An asparagine on a surface loop marks this site on a GNAT-family acetyltransferase from Fusobacterium. Nearby lie a small nonpolar patch and loops rich in glutamate, and the binder is a nanobody. Everything said here about binding is read from predicted structures, and nothing has been measured.

Target sequence: MDIKLRKMEERDIPTIYQYIHKKYVKKYYEKEEEKQWQAHRNWYCFVLNSNSYFFYIIEREQEFIGTVRYELEEEKAIVSIYIREEYRNQGYAKLALLESISCLLKEVEVEGIFAHILQENECSQQVFLHCGFQKYKKEVYWKEIKVREDRNG

Starting nanobody: QVQLQESGGGLVQAGGSLRLSCTTSGFTSSIYTMSWFRQAPGEEREFVGAITSFSGRTYYADSVKGRFTISRDNAKNTFYLQMNSLKTEDTAVYYCAAARYRFRNPGSLSSYDYWGQGTQVTVSS

Here is the predicted structure of the unmutated complex.
């Protein structure tokens, strides 16, 4: 089972809109679709230029299958993962999560990673538990990262 | 509002010494890395050195190793660049910078969220 993570680029913004953001836009009036697209594009352009975010595209054989996002908050990071519906429950989320943690830690040191997982999302809860996260409180999971100062190479 | 203020720049003869200061204020959370960069006319901003807040470990560009020393005084919210054995090629505007996160590349401009206004150092022959 091969996946590849790469950093998000501006060219990915329409794809992310198609799969993630457009579902949520269905709850809005159709004639405001251009305004919603512009808000989406403006937000992700901001994210791309911010050093507070690490945003990875999950690919399988060059096909977009999902994303992993990290938002830095002081000594911690908050992770969000999205997998396309037809690729769920096939082990991709676990692989992507573990690989993205490795990618993140190559660029920044954090003391821990938090995930917000809905109470009803038992599959996601198990994925995170198998990746070394522990329940911190209702709908919040965390993984402690051992911080080693000034590691050489 | 976060502020960095450099001081101590000026004119100095080659072989001489100069100490730059960077005073920090307005920080509500920990600063993880403080650094010095410099920029000569017509050139890109170049890493000089950095100090981490937890360990006090220092990093230096090869061009300044053995001549420059970074230190800090947490009681005064100040960190320093001691420049010895100055050369004419050290002439530049020197900037202090601060990072909110512990990025592994202290030489990358994108690691730093806050910058001072710069102070001119001129080394005459």

Numbering runs sequentially along each chain and follows no antibody scheme. Each candidate is compared with the parent sequence, meaning the best design so far.

F103->T, in CDR3, is predicted to bind far worse. The binder's phenylalanine rests against target N51 and the nonpolar patch of F54, L72 and V108. Threonine gives no reliable binding pose, probably because it is too small and polar to cover that surface.

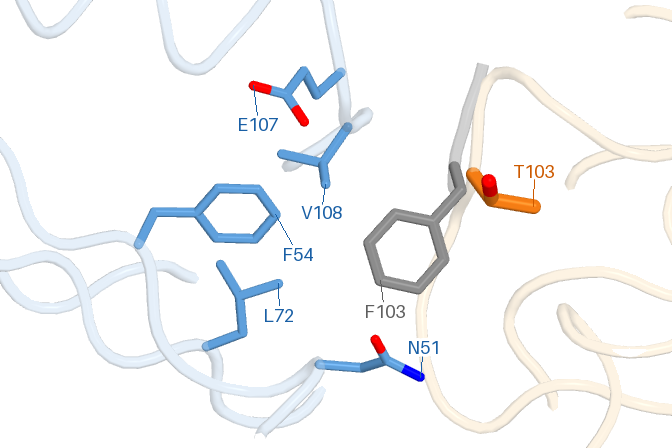
F103->T, with the old side chain in gray, the new one in orange, and target N51, F54, L72 and V108 in blue. Throughout, dashed lines are the polar contacts of just the one model drawn; the text counts only contacts that most of the models share.

F103->R underperforms badly in silico, and the nanobody cannot be placed with confidence. Arginine has the bulk that threonine lacks, but bringing its charge against leucine and valine is likely to be costly.

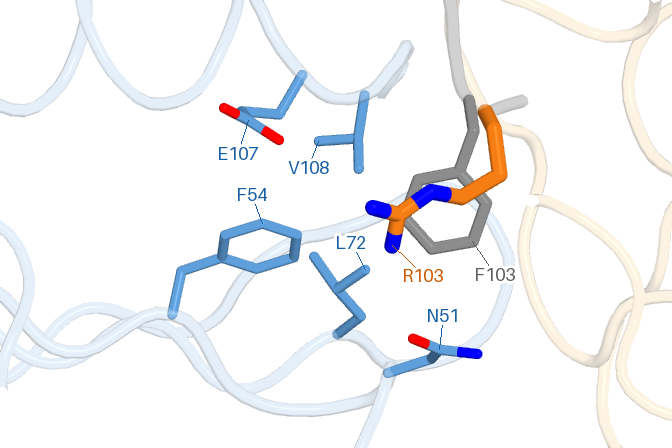
F103->R beside target N51, F54, L72 and V108.

Y59->F, in CDR2, is expected to make no real difference and is not kept. Neither ring holds a lasting contact with the target, so the hydroxyl appears dispensable.

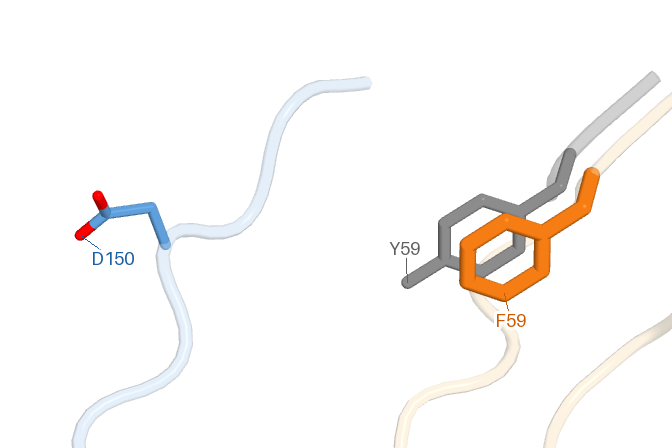
Y59->F with target D150.

R100->L, in CDR3, is expected to hurt. The arginine hydrogen-bonds to target N51 and S52, which a leucine side chain cannot do, and the modelled complex becomes uncertain.

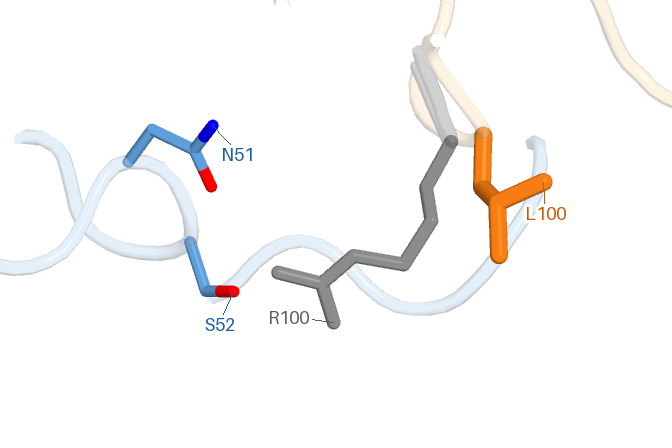
R100->L laid onto the parent's pose, near target N51 and S52.

With R100->N, predicted binding is much worse, and no clear pose emerges. Asparagine can form hydrogen bonds but may be too short to reach target N51 and S52. Polarity alone does not seem to replace arginine here.

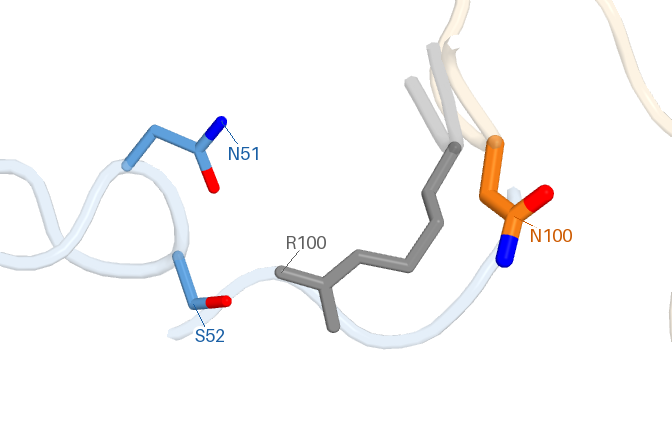
R100->N overlaid on the parent's pose, with target N51 and S52.

The CDR3 candidate R102->Y underperforms in silico. Binder R102 lies along target E109, pairs with it backbone to backbone, and forms salt bridges to both E109 and E111. Tyrosine leaves the pose in doubt, plausibly because those acids lose their positive partner.

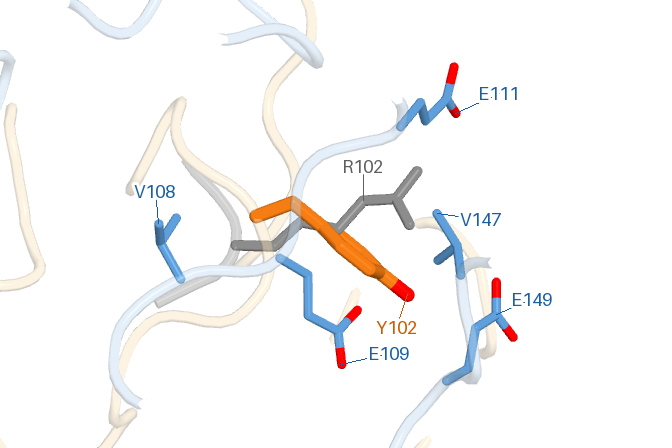
R102->Y placed on the parent's pose, beside target V108, E109 and E111.

The change F103->Y is expected to hurt. Just one added hydroxyl makes the pose unreliable, suggesting that the patch around target F54, L72 and V108 has little tolerance for a polar tip on the ring.

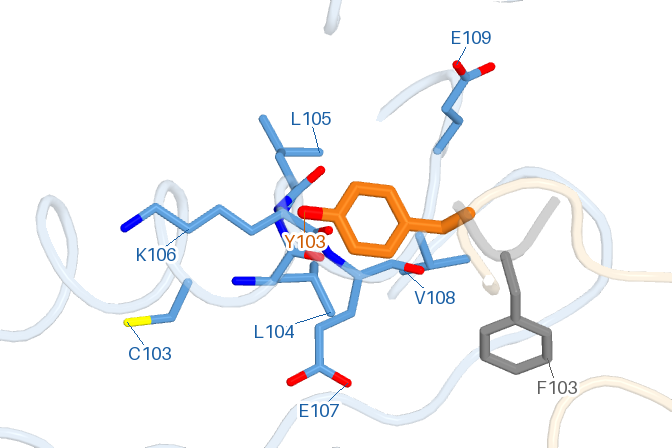
F103->Y laid onto the parent's pose, with the target stretch from C103 to E109.

Y101->K, in CDR3, is predicted to bind far worse. The tyrosine sits against target N51, S52 and L72 and hydrogen-bonds to S52. With lysine the complex has no well-defined arrangement, perhaps because a flexible, charged chain cannot stand in for the broad face of a ring.

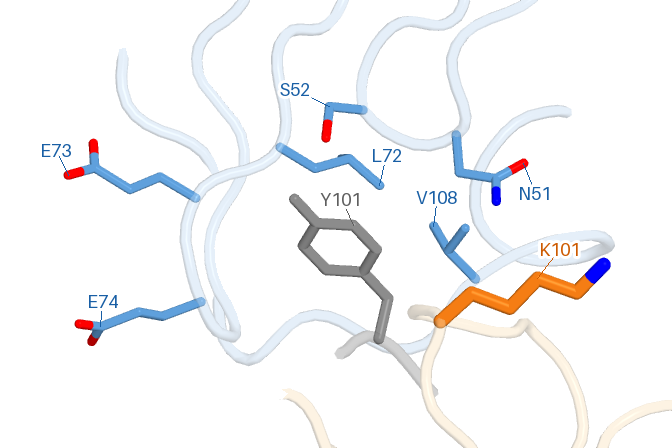
Y101->K among target N51, S52, L72 and V108.

R102->F is predicted to bind worse, with no dependable placement. A phenyl ring could in principle lie against target E109, but it offers no charge to the carboxylates that arginine engages.

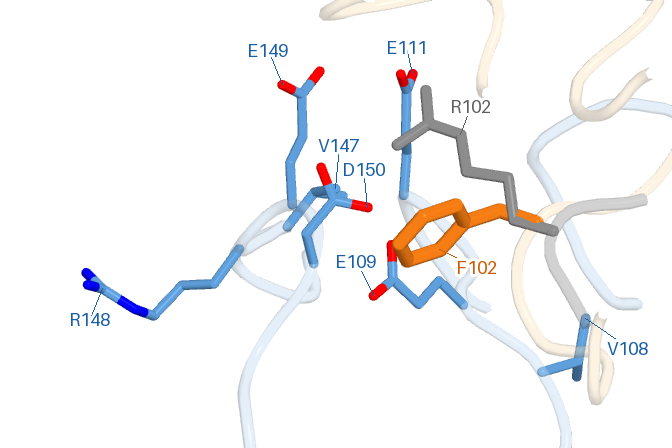
R102->F superimposed on the parent's pose, near target V108, E109 and E111.

R102->K underperforms in silico. The charge survives, yet the pose is again uncertain. Arginine reaches farther than lysine and spreads its hydrogen-bond donors over a flat guanidinium group, which may be what lets it span target E109 and E111.

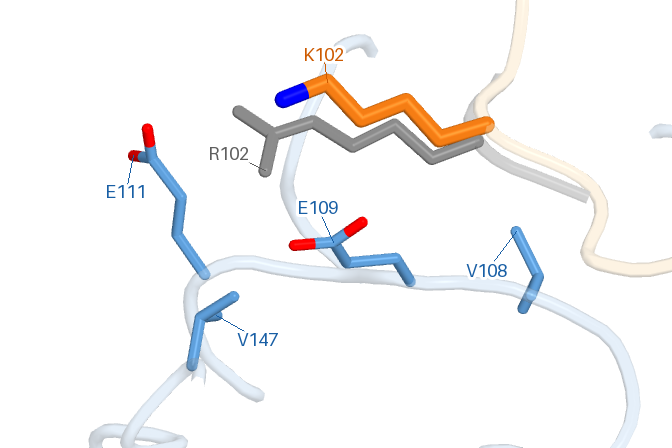
R102->K beside target V108, E109, E111 and V147.

R104->K, in CDR3, is expected to hurt greatly. The arginine runs along target K106 through E109, hydrogen-bonds to the backbone of L105, pairs its main chain with that of E107, and forms a salt bridge to E109. Lysine yields no trustworthy pose. Its single amino group probably cannot serve a backbone carbonyl and a carboxylate in the same geometry.

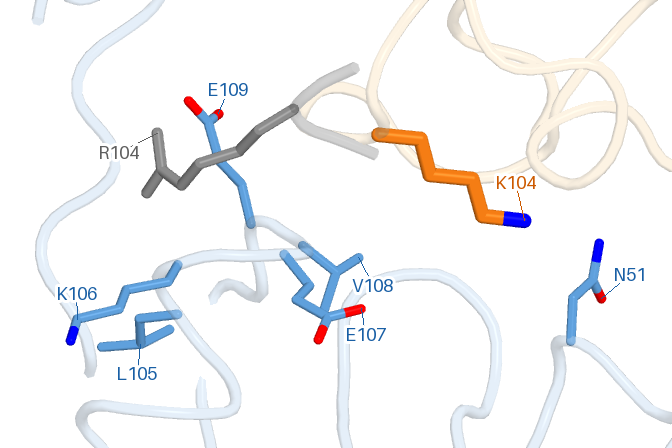
R104->K overlaid on the parent's pose, with target N51 and L105 through E109.

For Y112->S, in CDR3, predicted binding is worse. The tyrosine only grazes target N51, so direct contacts do not explain why serine leaves the placement unclear. The ring may help hold the binder's own loop in shape.

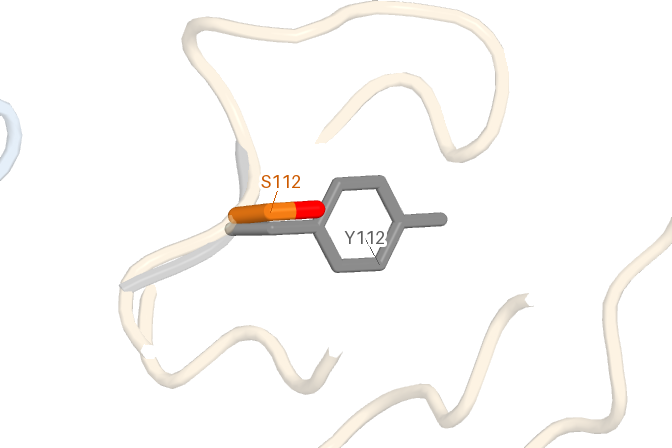
Y112->S placed on the parent's pose, with no target residue near enough to be drawn.

The CDR2 candidate S55->K underperforms by a wide margin in silico. The serine has no consistent partner on the target, and the lysine variant cannot be positioned reliably, so the cause is unclear. The starting nanobody remains the parent sequence.

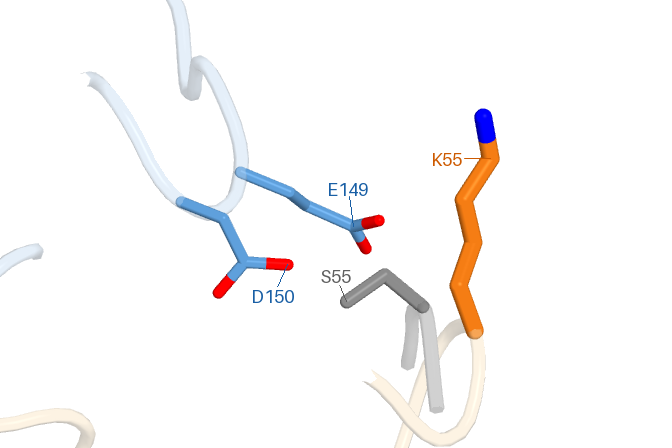
S55->K superimposed on the parent's pose, near target E149 and D150.

T52->R, in CDR2, is predicted to bind better and becomes the parent sequence. Threonine makes no lasting contact, whereas arginine just reaches target E149. Meanwhile binder Y32 loses its hydrogen bond and packing with target E75, and binder R100 loses its hydrogen bond to target N51. These contacts alone do not account for the gain, though longer-range attraction to the acidic surface may contribute.

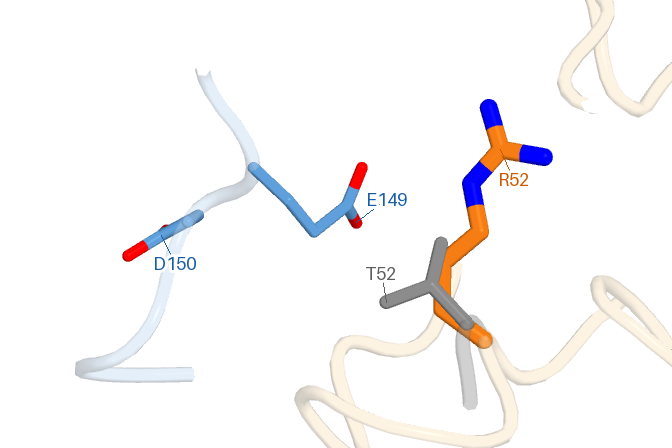
T52->R with target E149 and D150.

F54->R, in the binder's CDR2, outperforms the new parent in silico and is carried forward. The phenylalanine has no steady partner, but arginine lies against target E75 and forms salt bridges to E75 and E111, a likely source of the gain. Elsewhere, binder Y32 settles against target E74 and E75, binder R57 meets target N152, and binder R102 gives up its salt bridge to target E111.

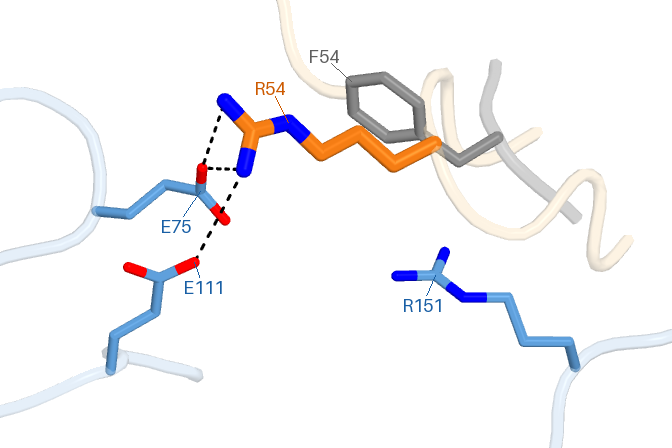
Binder F54->R beside target E75, E111 and R151.

F103->H is expected to hurt. Histidine keeps the packing against target N51 and F54 and adds a hydrogen bond to the N51 backbone, but it lets go of L72 and V108. Binder Y32 and R57 also part from target E74 and N152 respectively, and the hydrogen bond from binder R100 to target N51 is absent. The new polar contact apparently does not repay these losses.

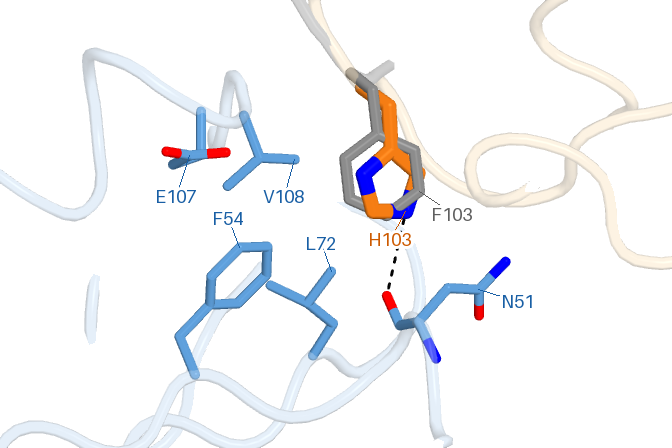
F103->H among target N51, F54, L72 and V108.

Y32->R, in CDR1, is expected to help, and it joins the parent sequence. Tyrosine leans on target E74 and E75 without answering their charge. Arginine keeps the contact with E75 and adds a salt bridge to it, which seems to outweigh losing E74 and the contact between binder R57 and target N152.

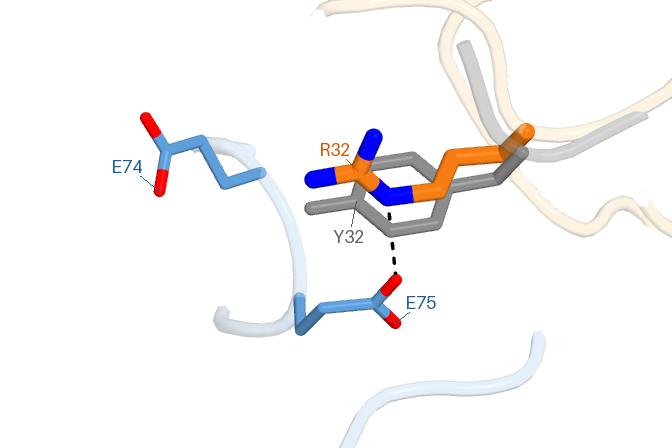
Y32->R with target E74 and E75.

Y101->I is predicted to bind far worse and is set aside. Isoleucine touches target L72 and V108 but lacks tyrosine's packing against N51 and S52 and its hydrogen bond to S52. Binder F103 also loses target L72, and binder R102 loses a salt bridge that it makes to target E75 in this parent. Together with the lysine result, this suggests that the position needs both a broad surface and a well-placed polar group.

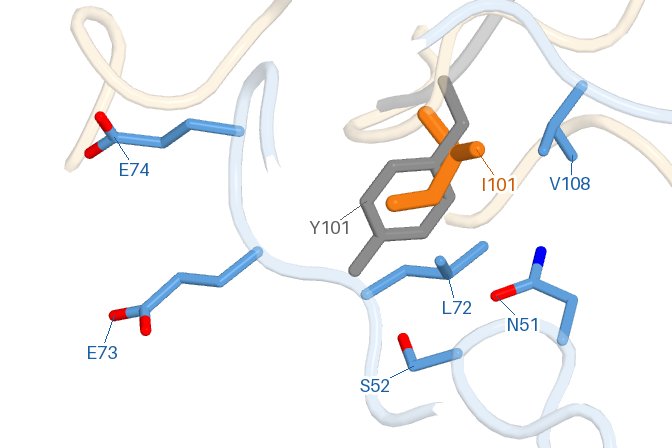
Y101->I among target N51, S52, L72 and V108.

The best design overall is Y32->R/T52->R/F54->R, which is predicted to bind far better than the start and has a confidently modelled interface.

Final nanobody: QVQLQESGGGLVQAGGSLRLSCTTSGFTSSIRTMSWFRQAPGEEREFVGAIRSRSGRTYYADSVKGRFTISRDNAKNTFYLQMNSLKTEDTAVYYCAAARYRFRNPGSLSSYDYWGQGTQVTVSS

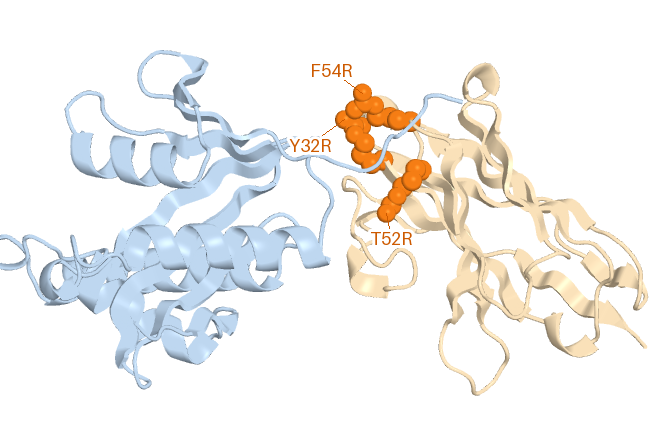
The final complex, with the target in pale blue, the binder in pale orange, and the side chains of Y32->R/T52->R/F54->R as orange spheres.

For this target, the predictions favor a CDR3 that keeps R100 through R104 intact. Binder F103 supplies a plain nonpolar ring for target F54, L72 and V108, and smaller, more polar or charged replacements all fare worse. Binder R100 and Y101 supply a long hydrogen-bond donor and a hydroxyl-bearing ring to target N51 and S52, with binder S110 and D113 also bonding to that asparagine. Binder R102 and R104 hold the target loop around E109 through backbone pairing and salt bridges, and lysine is a poor substitute at either position.

Around that core, the predictions favor arginine at binder positions 32 and 54, facing target E75 and E111, and at 52, near target E149. Positive charge is not welcome everywhere, however: lysine at binder position 55 is best avoided. So is trimming binder Y112 to serine, since even a residue with little direct contact can matter to predicted binding.